A hydrophobic patch bordered by carboxylates poses a double problem: a binder must cover the nonpolar surface without stripping the nearby charges of water and leaving them unpartnered. Such a site was examined here on the flagellar regulatory FleQ domain-containing protein of Gammaproteobacteria, with a nanobody as the binder. No design was made or assayed; all structures and outcomes were computed.

Target sequence: MDNTDGMIMVVNRSGSAAENLKELIEFMDAPNVCTATPAKWQQEIGDNRLEAVFIGPDLSDKDVRSLVDDIGKLDPNIPIVMLTEEDQE

Starting nanobody sequence: QVQLVESGGGLVQAGGSLRLSCGASGTSLYFQFMGWYRQASGKQRELVASILLGSLIRYADSVKGRFTISRDNAKNTVYLQMNSLKPEDTAVYYCKAVRLYYSGSYQYWGQGTQVTVSS

This is the structural model for those sequences.
């Protein structure tokens, strides 16, 4: 199994909420999970290969559109998932 | 509530094949993560294979090339095709599914299904 499959990123408005979510994602035995804000997500990639992006529900529509566009330019095959709150089920 | 139900385990000769299935019942939720783990007697549970977001697949080195994970999102079902089985693959195999929300997660485990590979 290749544990160098790159990075999974969680992008949200607040850094502290991102830390909580990062911890939860680690229970999925995901390889490398990091968190970022919309302003700094691309710089947080560093030398890693970005494999997937989760987007928190409190980003503005404008930030979401920009993020999705920029990720698509980087690699159109990167899956992007919008996270929801549990009580919206 | 949500239950994961494994099937397809059993006794098989070395070199043989088995196909495990794990279906989620009691929900239509999409699980961002589904995977197979195994626990041999006296050992810790280990990841065998997983699918994240329907496309990001991982395998343990010991099964790579022999096992194939796949998923049917419409049925909330994950499969493990196990070929070229070895006695070392003998274990209880568990299905795991994870639902992520912004503020938390829910993890579900199946009851396990025994796979025994005779030499």
């Amino acid at each position: 199994m290749d544990n160098t499959d790159g990075m999974i990123m969680v992008v949200n408005r607040s850094g502290s909420a991102a830390e909580n979510l990062k911890e939860l994602i680690e229970f999925m035995d995901a390889p490398n999970v990091c968190t970022a804000t919309p302003a700094k997500w691309q710089q947080e990639i560093g030398d890693n290969r970005l494999e997937a992006v989760f987007i928190g529900p409190d980003l503005s529509d404008k930030d979401v559109r920009s993020l999705v566009d920029d990720i698509g330019k980087l690699d159109p095959n990167i899956p992007i998932v919008m996270l929801t709150e549990e009580d919206q089920e | 509530q949500v239950q994961l139900v494994e099937s397809g385990g059993g006794l098989v000769q070395a070199g043989g094949s088995l196909r495990l299935s794990c279906g989620a019942s009691g929900t239509s939720l999409y699980f961002q993560f589904m995977g197979w783990y195994r626990q041999a007697s006296g050992k810790q549970r280990e990841l065998v294979a997983s699918i994240l977001l329907g496309s990001l697949i991982r395998y343990a080195d010991s099964v790579k090339g022999r096992f194939t994970i796949s998923r049917d999102n419409a049925k909330n079902t994950v499969y493990l095709q196990m070929n070229s089985l070895k006695p070392e693959d003998t274990a209880v195999y568990y299905c795991k599914a994870v639902r992520l929300y912004y503020s938390g997660s829910y993890q579900y485990w199946g009851q396990g299904t025994q796979v025994t590979v005779s030499s």

Residues were numbered sequentially along each chain, without an antibody scheme. In the starting model, the binder's F33, V98 and L100 gathered around the target's M28, while its L53 rested on the target's F54, P79 and V81. Binder residues 101 to 103 lay along the target's loop from T84 to E89. Each candidate was made by editing the template, the best design so far, and was compared with it.

The first candidate carried L29Y, L52D and Y101L, and its predicted binding worsened greatly. In the template, the binder's L29 (CDR1) and L52 (CDR2) only grazed the target, whereas its Y101 (CDR3) lay against the target's E85, E86 and E89. The candidate could not be docked reliably. Losing that ring, or placing a charge near the target's I8 and M28, may have been responsible.

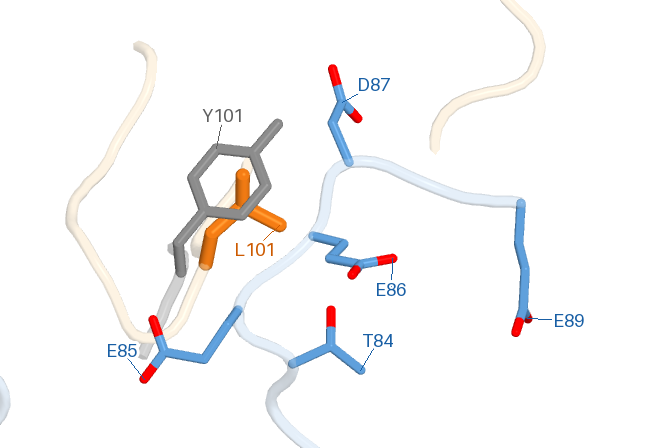
Y101L beside the target's E85, E86 and E89, with the old side chain gray, the new one orange and target residues blue. Throughout, dashed lines are the polar contacts of just the one model drawn; some don't hold up in repeat predictions, and the text doesn't count them.

After R58D, Y59S and L100W, the predicted affinity was lower. In CDR2, D58 lost the hydrogen bond that arginine had made to the target's D29 backbone, and position 59 made no lasting contact either way. W100 kept the leucine's contacts with the target's I25, M28 and F54 and added L24. That added contact did not rescue the combination, perhaps because D58 brought negative charge to an acidic surface.

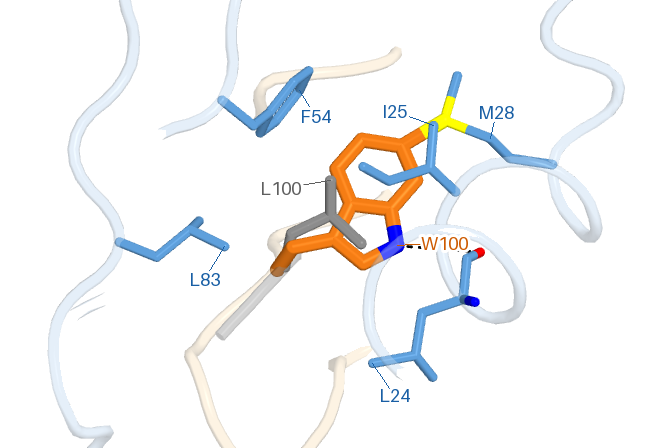
L100W among the target's L24, I25, M28 and F54.

With L56I and S103T installed, the nanobody was predicted to be a superior binder, and it became the template. I56 in CDR2 still leaned on the target's E51, while T103 gave up serine's hydrogen bond to the target's E85. Next door, the binder's Y102 gained hydrogen bonds to the target's backbone at I55 and L83, although the binder's R99 lost its salt bridge to E89 and other CDR3 contacts loosened. Both new residues are β-branched and may have steadied their loops.

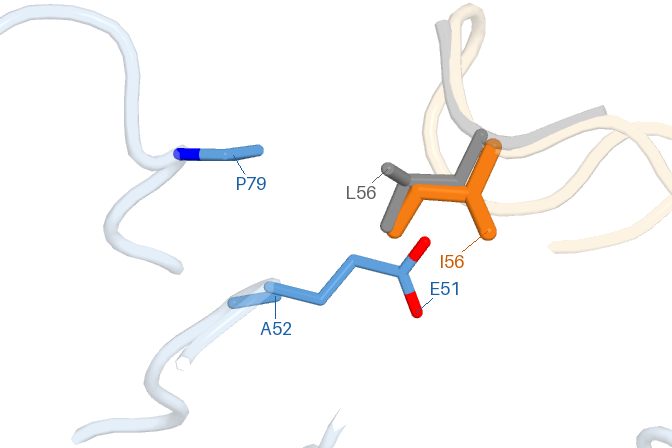
L56I near the target's E51, A52 and P79.

F33N and I56H together were predicted to make the nanobody bind far worse. Its F33 had covered the target's M28, and its I56 had met E51; no dependable arrangement of the complex emerged without them. Both replacements were more polar, and asparagine would be expected to shield a methionine poorly.

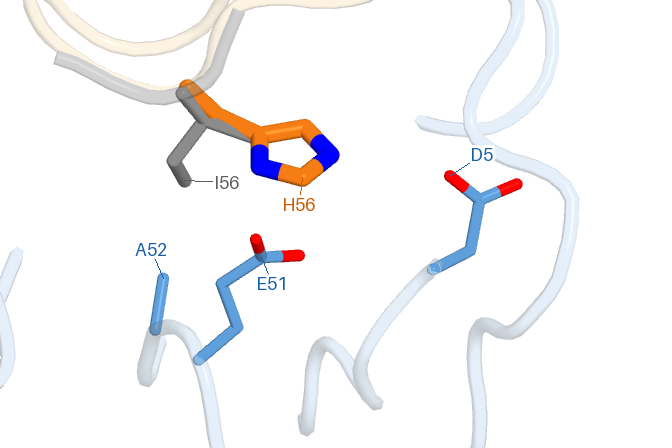
I56H, laid onto the template's pose, near the target's D5, E51 and A52.

Predicted affinity for the I56A, R99E and Y101P variant went down sharply, and its placement was uncertain. Alanine shortened the side chain that had reached the target's E51, and proline removed the ring lying on the target's E85 and E86 while constraining the CDR3 backbone. R99 had only brushed the target's T84, but reversing its charge near an acidic loop probably added repulsion.

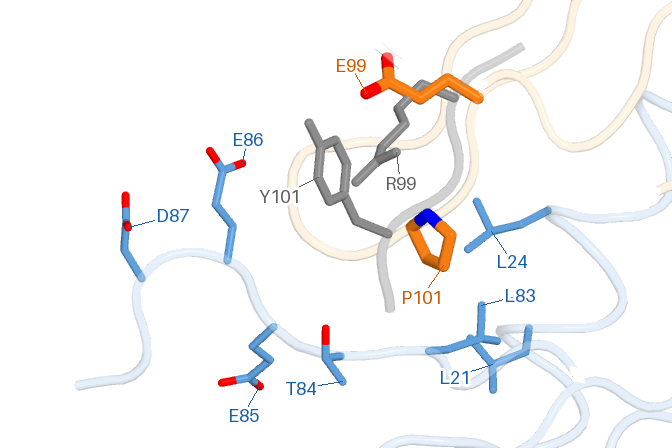
Y101P and R99E near the target's L83, T84, E85 and E86.

With F33G and I56L, modelled binding suffered badly. G33 retained only a trace of contact with the target's M28, and the binder's R58 left the target's P31. L56 met the target's I8 as well as E51. Since leucine had been tolerated there in the starting design, the missing ring at position 33 was the likelier cause.

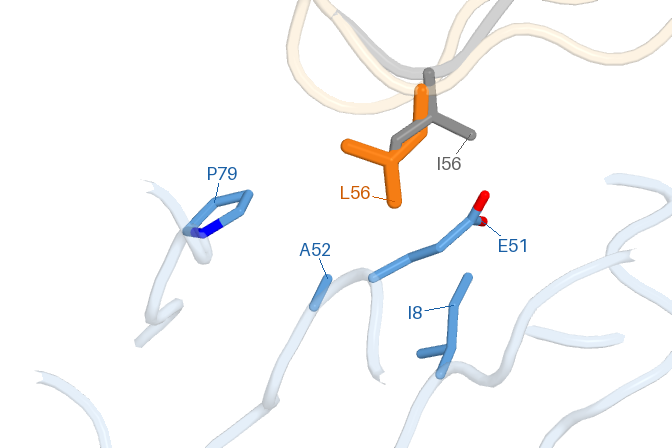
I56L between the target's I8, E51 and P79.

For F33Y, R58K and Q107E, the predicted verdict was improved binding, and all three passed into the template. Y33 kept a ring on the target's M28 and added a hydrogen bond to D29, pairing nonpolar cover with a polar partner. The binder's L52 and I56 also gained contact with the target's A30 and P31, respectively. These gains apparently outweighed the loss of R58's salt bridge to the target's D5 and hydrogen bond to the D29 backbone, neither of which lysine kept. Position 107 lost only a glancing contact with the target's F27.

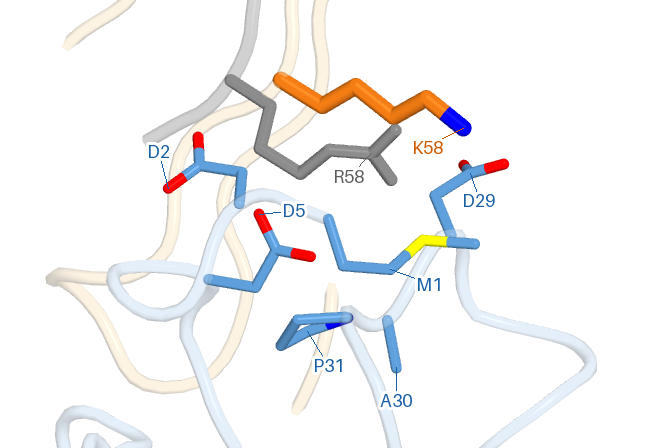
R58K near the target's D5, D29 and P31.

After Q32E, Y102I and S105Y, affinity was computed to be lower. Position 32 remained marginal to the target's L83, and Y105 gained contact with the target's L24. I102 kept the main-chain hydrogen bond with the target's T84 but lost tyrosine's contacts with L21 and G56 and its hydrogen bonds to the I55 and L83 backbone. The shorter side chain presumably left this recess underfilled.

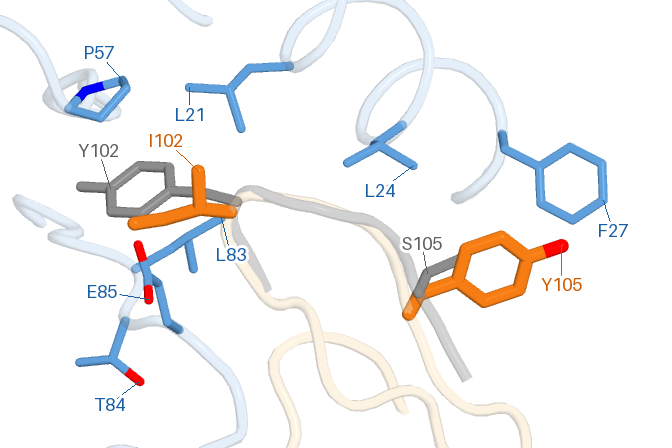
Y102I and S105Y near the target's L21, L24, P57 and T84.

Carrying S55L and Y101H, the nanobody was predicted to be a far inferior binder, with no trustworthy docked structure. Its S55 had only skimmed the target's P79, while its Y101 had rested on E85 and E86. Either crowding by leucine or the smaller histidine ring could have disturbed the fit.

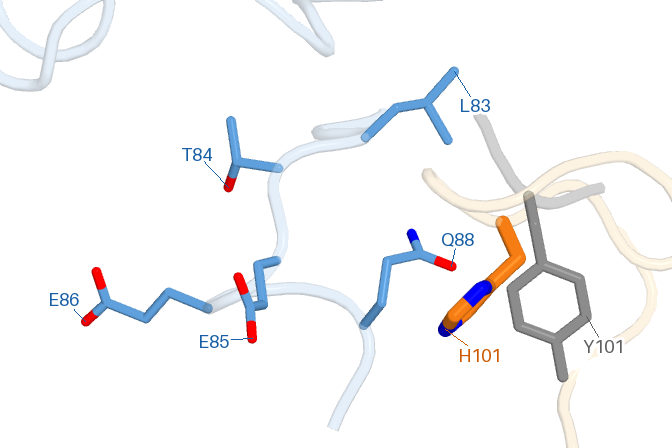
Y101H beside the target's T84, E85 and E86.

L53V, I56H and L100S made the nanobody bind much worse in the prediction. V53 lost the target's F54, keeping V81 and picking up P79. H56 formed a hydrogen bond with the target's E51 but abandoned I8 and P31, and S100 scarcely reached the target's L24 and L83, which leucine had covered. A new polar bond and some rearranged contacts seemed poor compensation for so much nonpolar packing.

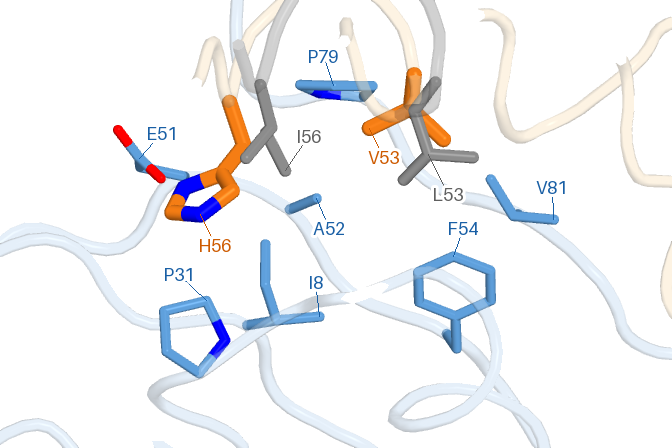
I56H and L53V near the target's I8, P31, E51, F54 and V81.

Predicted affinity for the Q32H and Y33G variant fell steeply, and the complex could not be modelled with confidence. The binder's Q32 had been peripheral, but glycine removed both Y33's cover of the target's M28 and its hydrogen bond to D29. This again suggested that position 33 needed a ring.

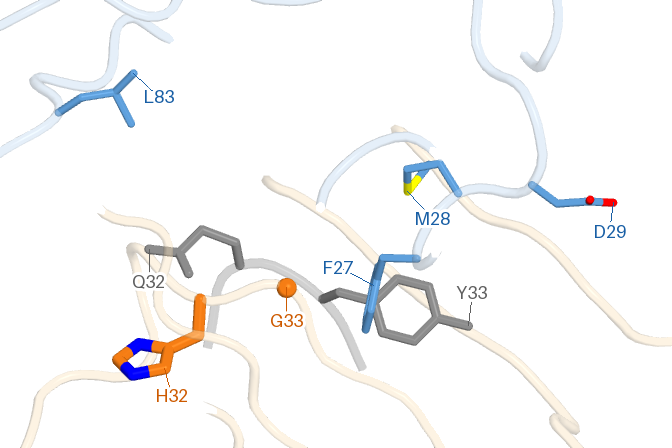
Y33G and Q32H near the target's M28, D29 and L83.

As for L52Y and I56V, predicted binding suffered. Y52 traded contact with the target's M28 and A30 for a hydrogen bond to E51, and the smaller V56 lost the target's I8 and P31. The binder's K58 gained a salt bridge to E51, but its Y33 parted from D29. Polar gains at E51 again appeared not to repay the contacts surrendered.

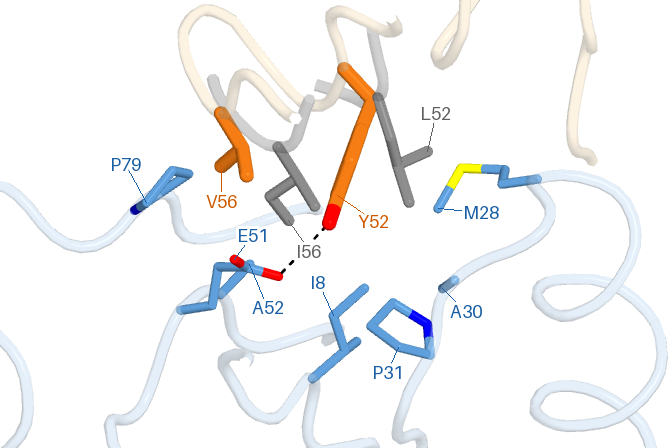
L52Y and I56V near the target's I8, M28, A30, P31 and E51.

For L53I, Y102F and Y106F, the computed verdict was much weaker binding. I53 shifted from the target's F54 toward A52 and P79. F102 still packed extensively and kept the main-chain bond with the target's T84, but lost the hydrogen bonds to the I55 and L83 backbone. F106 stayed against the target's E86 without hydrogen bonding to it. The lost hydroxyls may have left polar groups covered but unpartnered, although L53I could also have contributed.

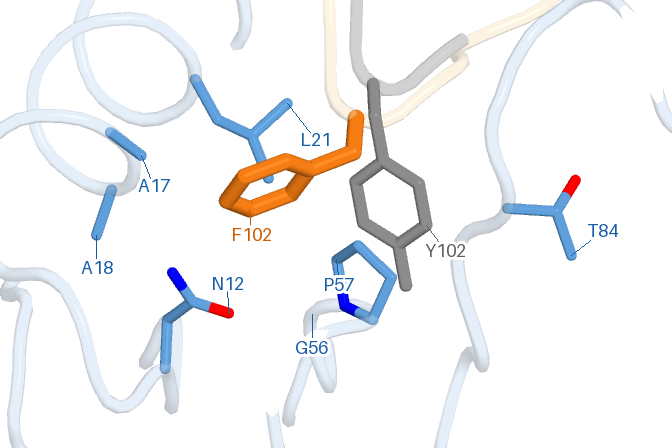
Y102F among the target's N12, A17, L21, G56 and P57.

After G104N and Y106N, the predicted affinity was higher, and both edits joined the template. G104 had only grazed the target's L24, whereas N104 formed a hydrogen bond with E86. N106 kept a hydrogen bond to the same glutamate despite losing the ring. The binder's Y101 and T103 also gained hydrogen bonds to the target's E89 and E85, respectively. Compact amide donors apparently suited this acidic loop.

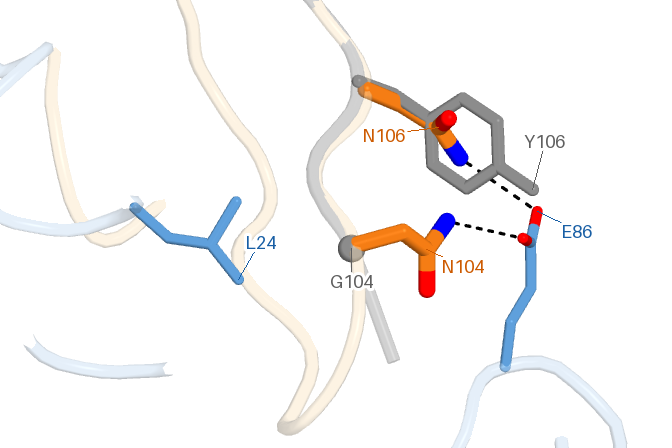
Y106N and G104N near the target's L24 and E86.

With Y101H and T103I installed, the nanobody was expected to be a markedly poorer binder. H101 lay on the target's E86 and D87, having lost E85 and the hydrogen bond to E89, and I103 had no hydroxyl to offer the target's E85. The binder's R99 found a salt bridge to D87, but its Y33 lost D29 and its L52 lost M28, suggesting a disturbance well beyond CDR3.

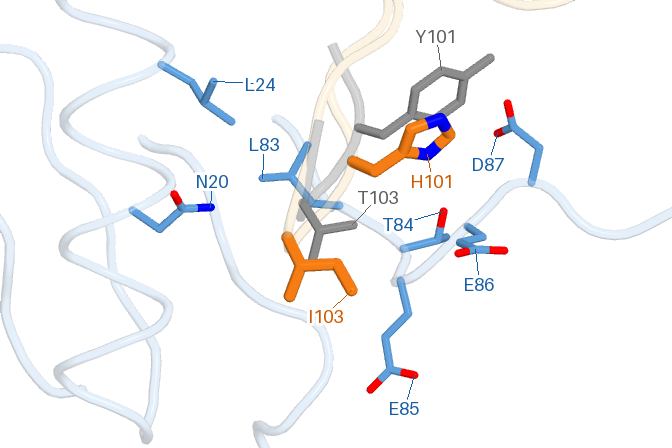
Y101H and T103I near the target's N20, E85, E86 and D87.

I56H with Y101R was predicted to make the nanobody bind far worse, leaving its position unresolved. The binder's I56 had spanned the target's I8, P31 and E51, and its Y101 had lain along E85, E86 and E89. Arginine's charge might seem suited to those glutamates, but it did not rescue this pair, and neither edit could be blamed alone.

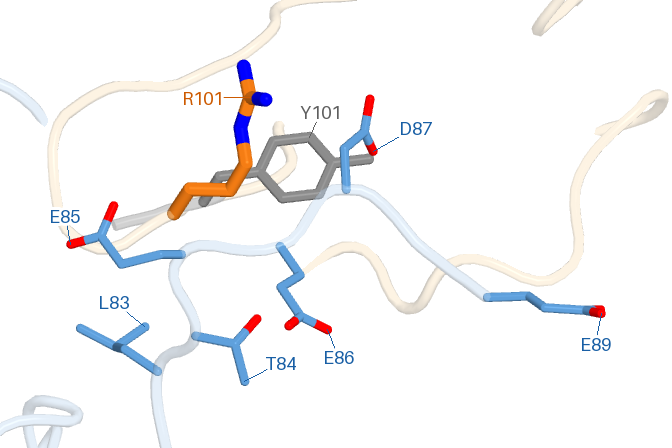
Y101R beside the target's E85, E86, D87 and E89.

The best design overall carried F33Y, L56I, R58K, S103T, G104N, Y106N and Q107E. Its interface was modelled with confidence, and it was predicted to bind far better than the starting nanobody.

Final sequence: QVQLVESGGGLVQAGGSLRLSCGASGTSLYFQYMGWYRQASGKQRELVASILLGSIIKYADSVKGRFTISRDNAKNTVYLQMNSLKPEDTAVYYCKAVRLYYTNSNEYWGQGTQVTVSS

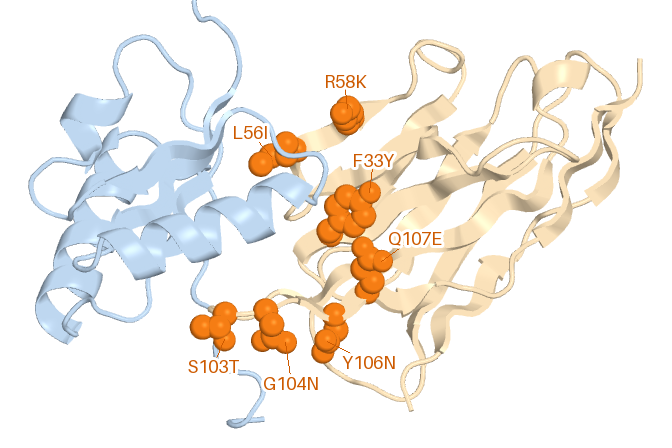
The whole final complex, with the target pale blue, the binder pale orange and side chains that differ from the start as orange spheres.

Because edits always came in groups, preferences at single positions remained inferences. Over the target's hydrophobic patch, the predictions favored leucines at binder positions 52, 53 and 100, covering M28, F54 and their neighbors, with isoleucine at 56 against I8 and P31. They favored tyrosine wherever a ring and a hydrogen bond could act together: at 33 for the target's M28 and D29, at 102 for the recess by L21 and the I55 and L83 backbone, and at 101 along the acidic loop. That loop was best met by small neutral donors, threonine at 103 for E85 and asparagines at 104 and 106 for E86, with R99 facing E89. The predictions argued against removing the ring at 33, replacing Y101 or Y102, introducing acids at 52, 58 or 99, and trading nonpolar contact for polar bonds to the target's E51.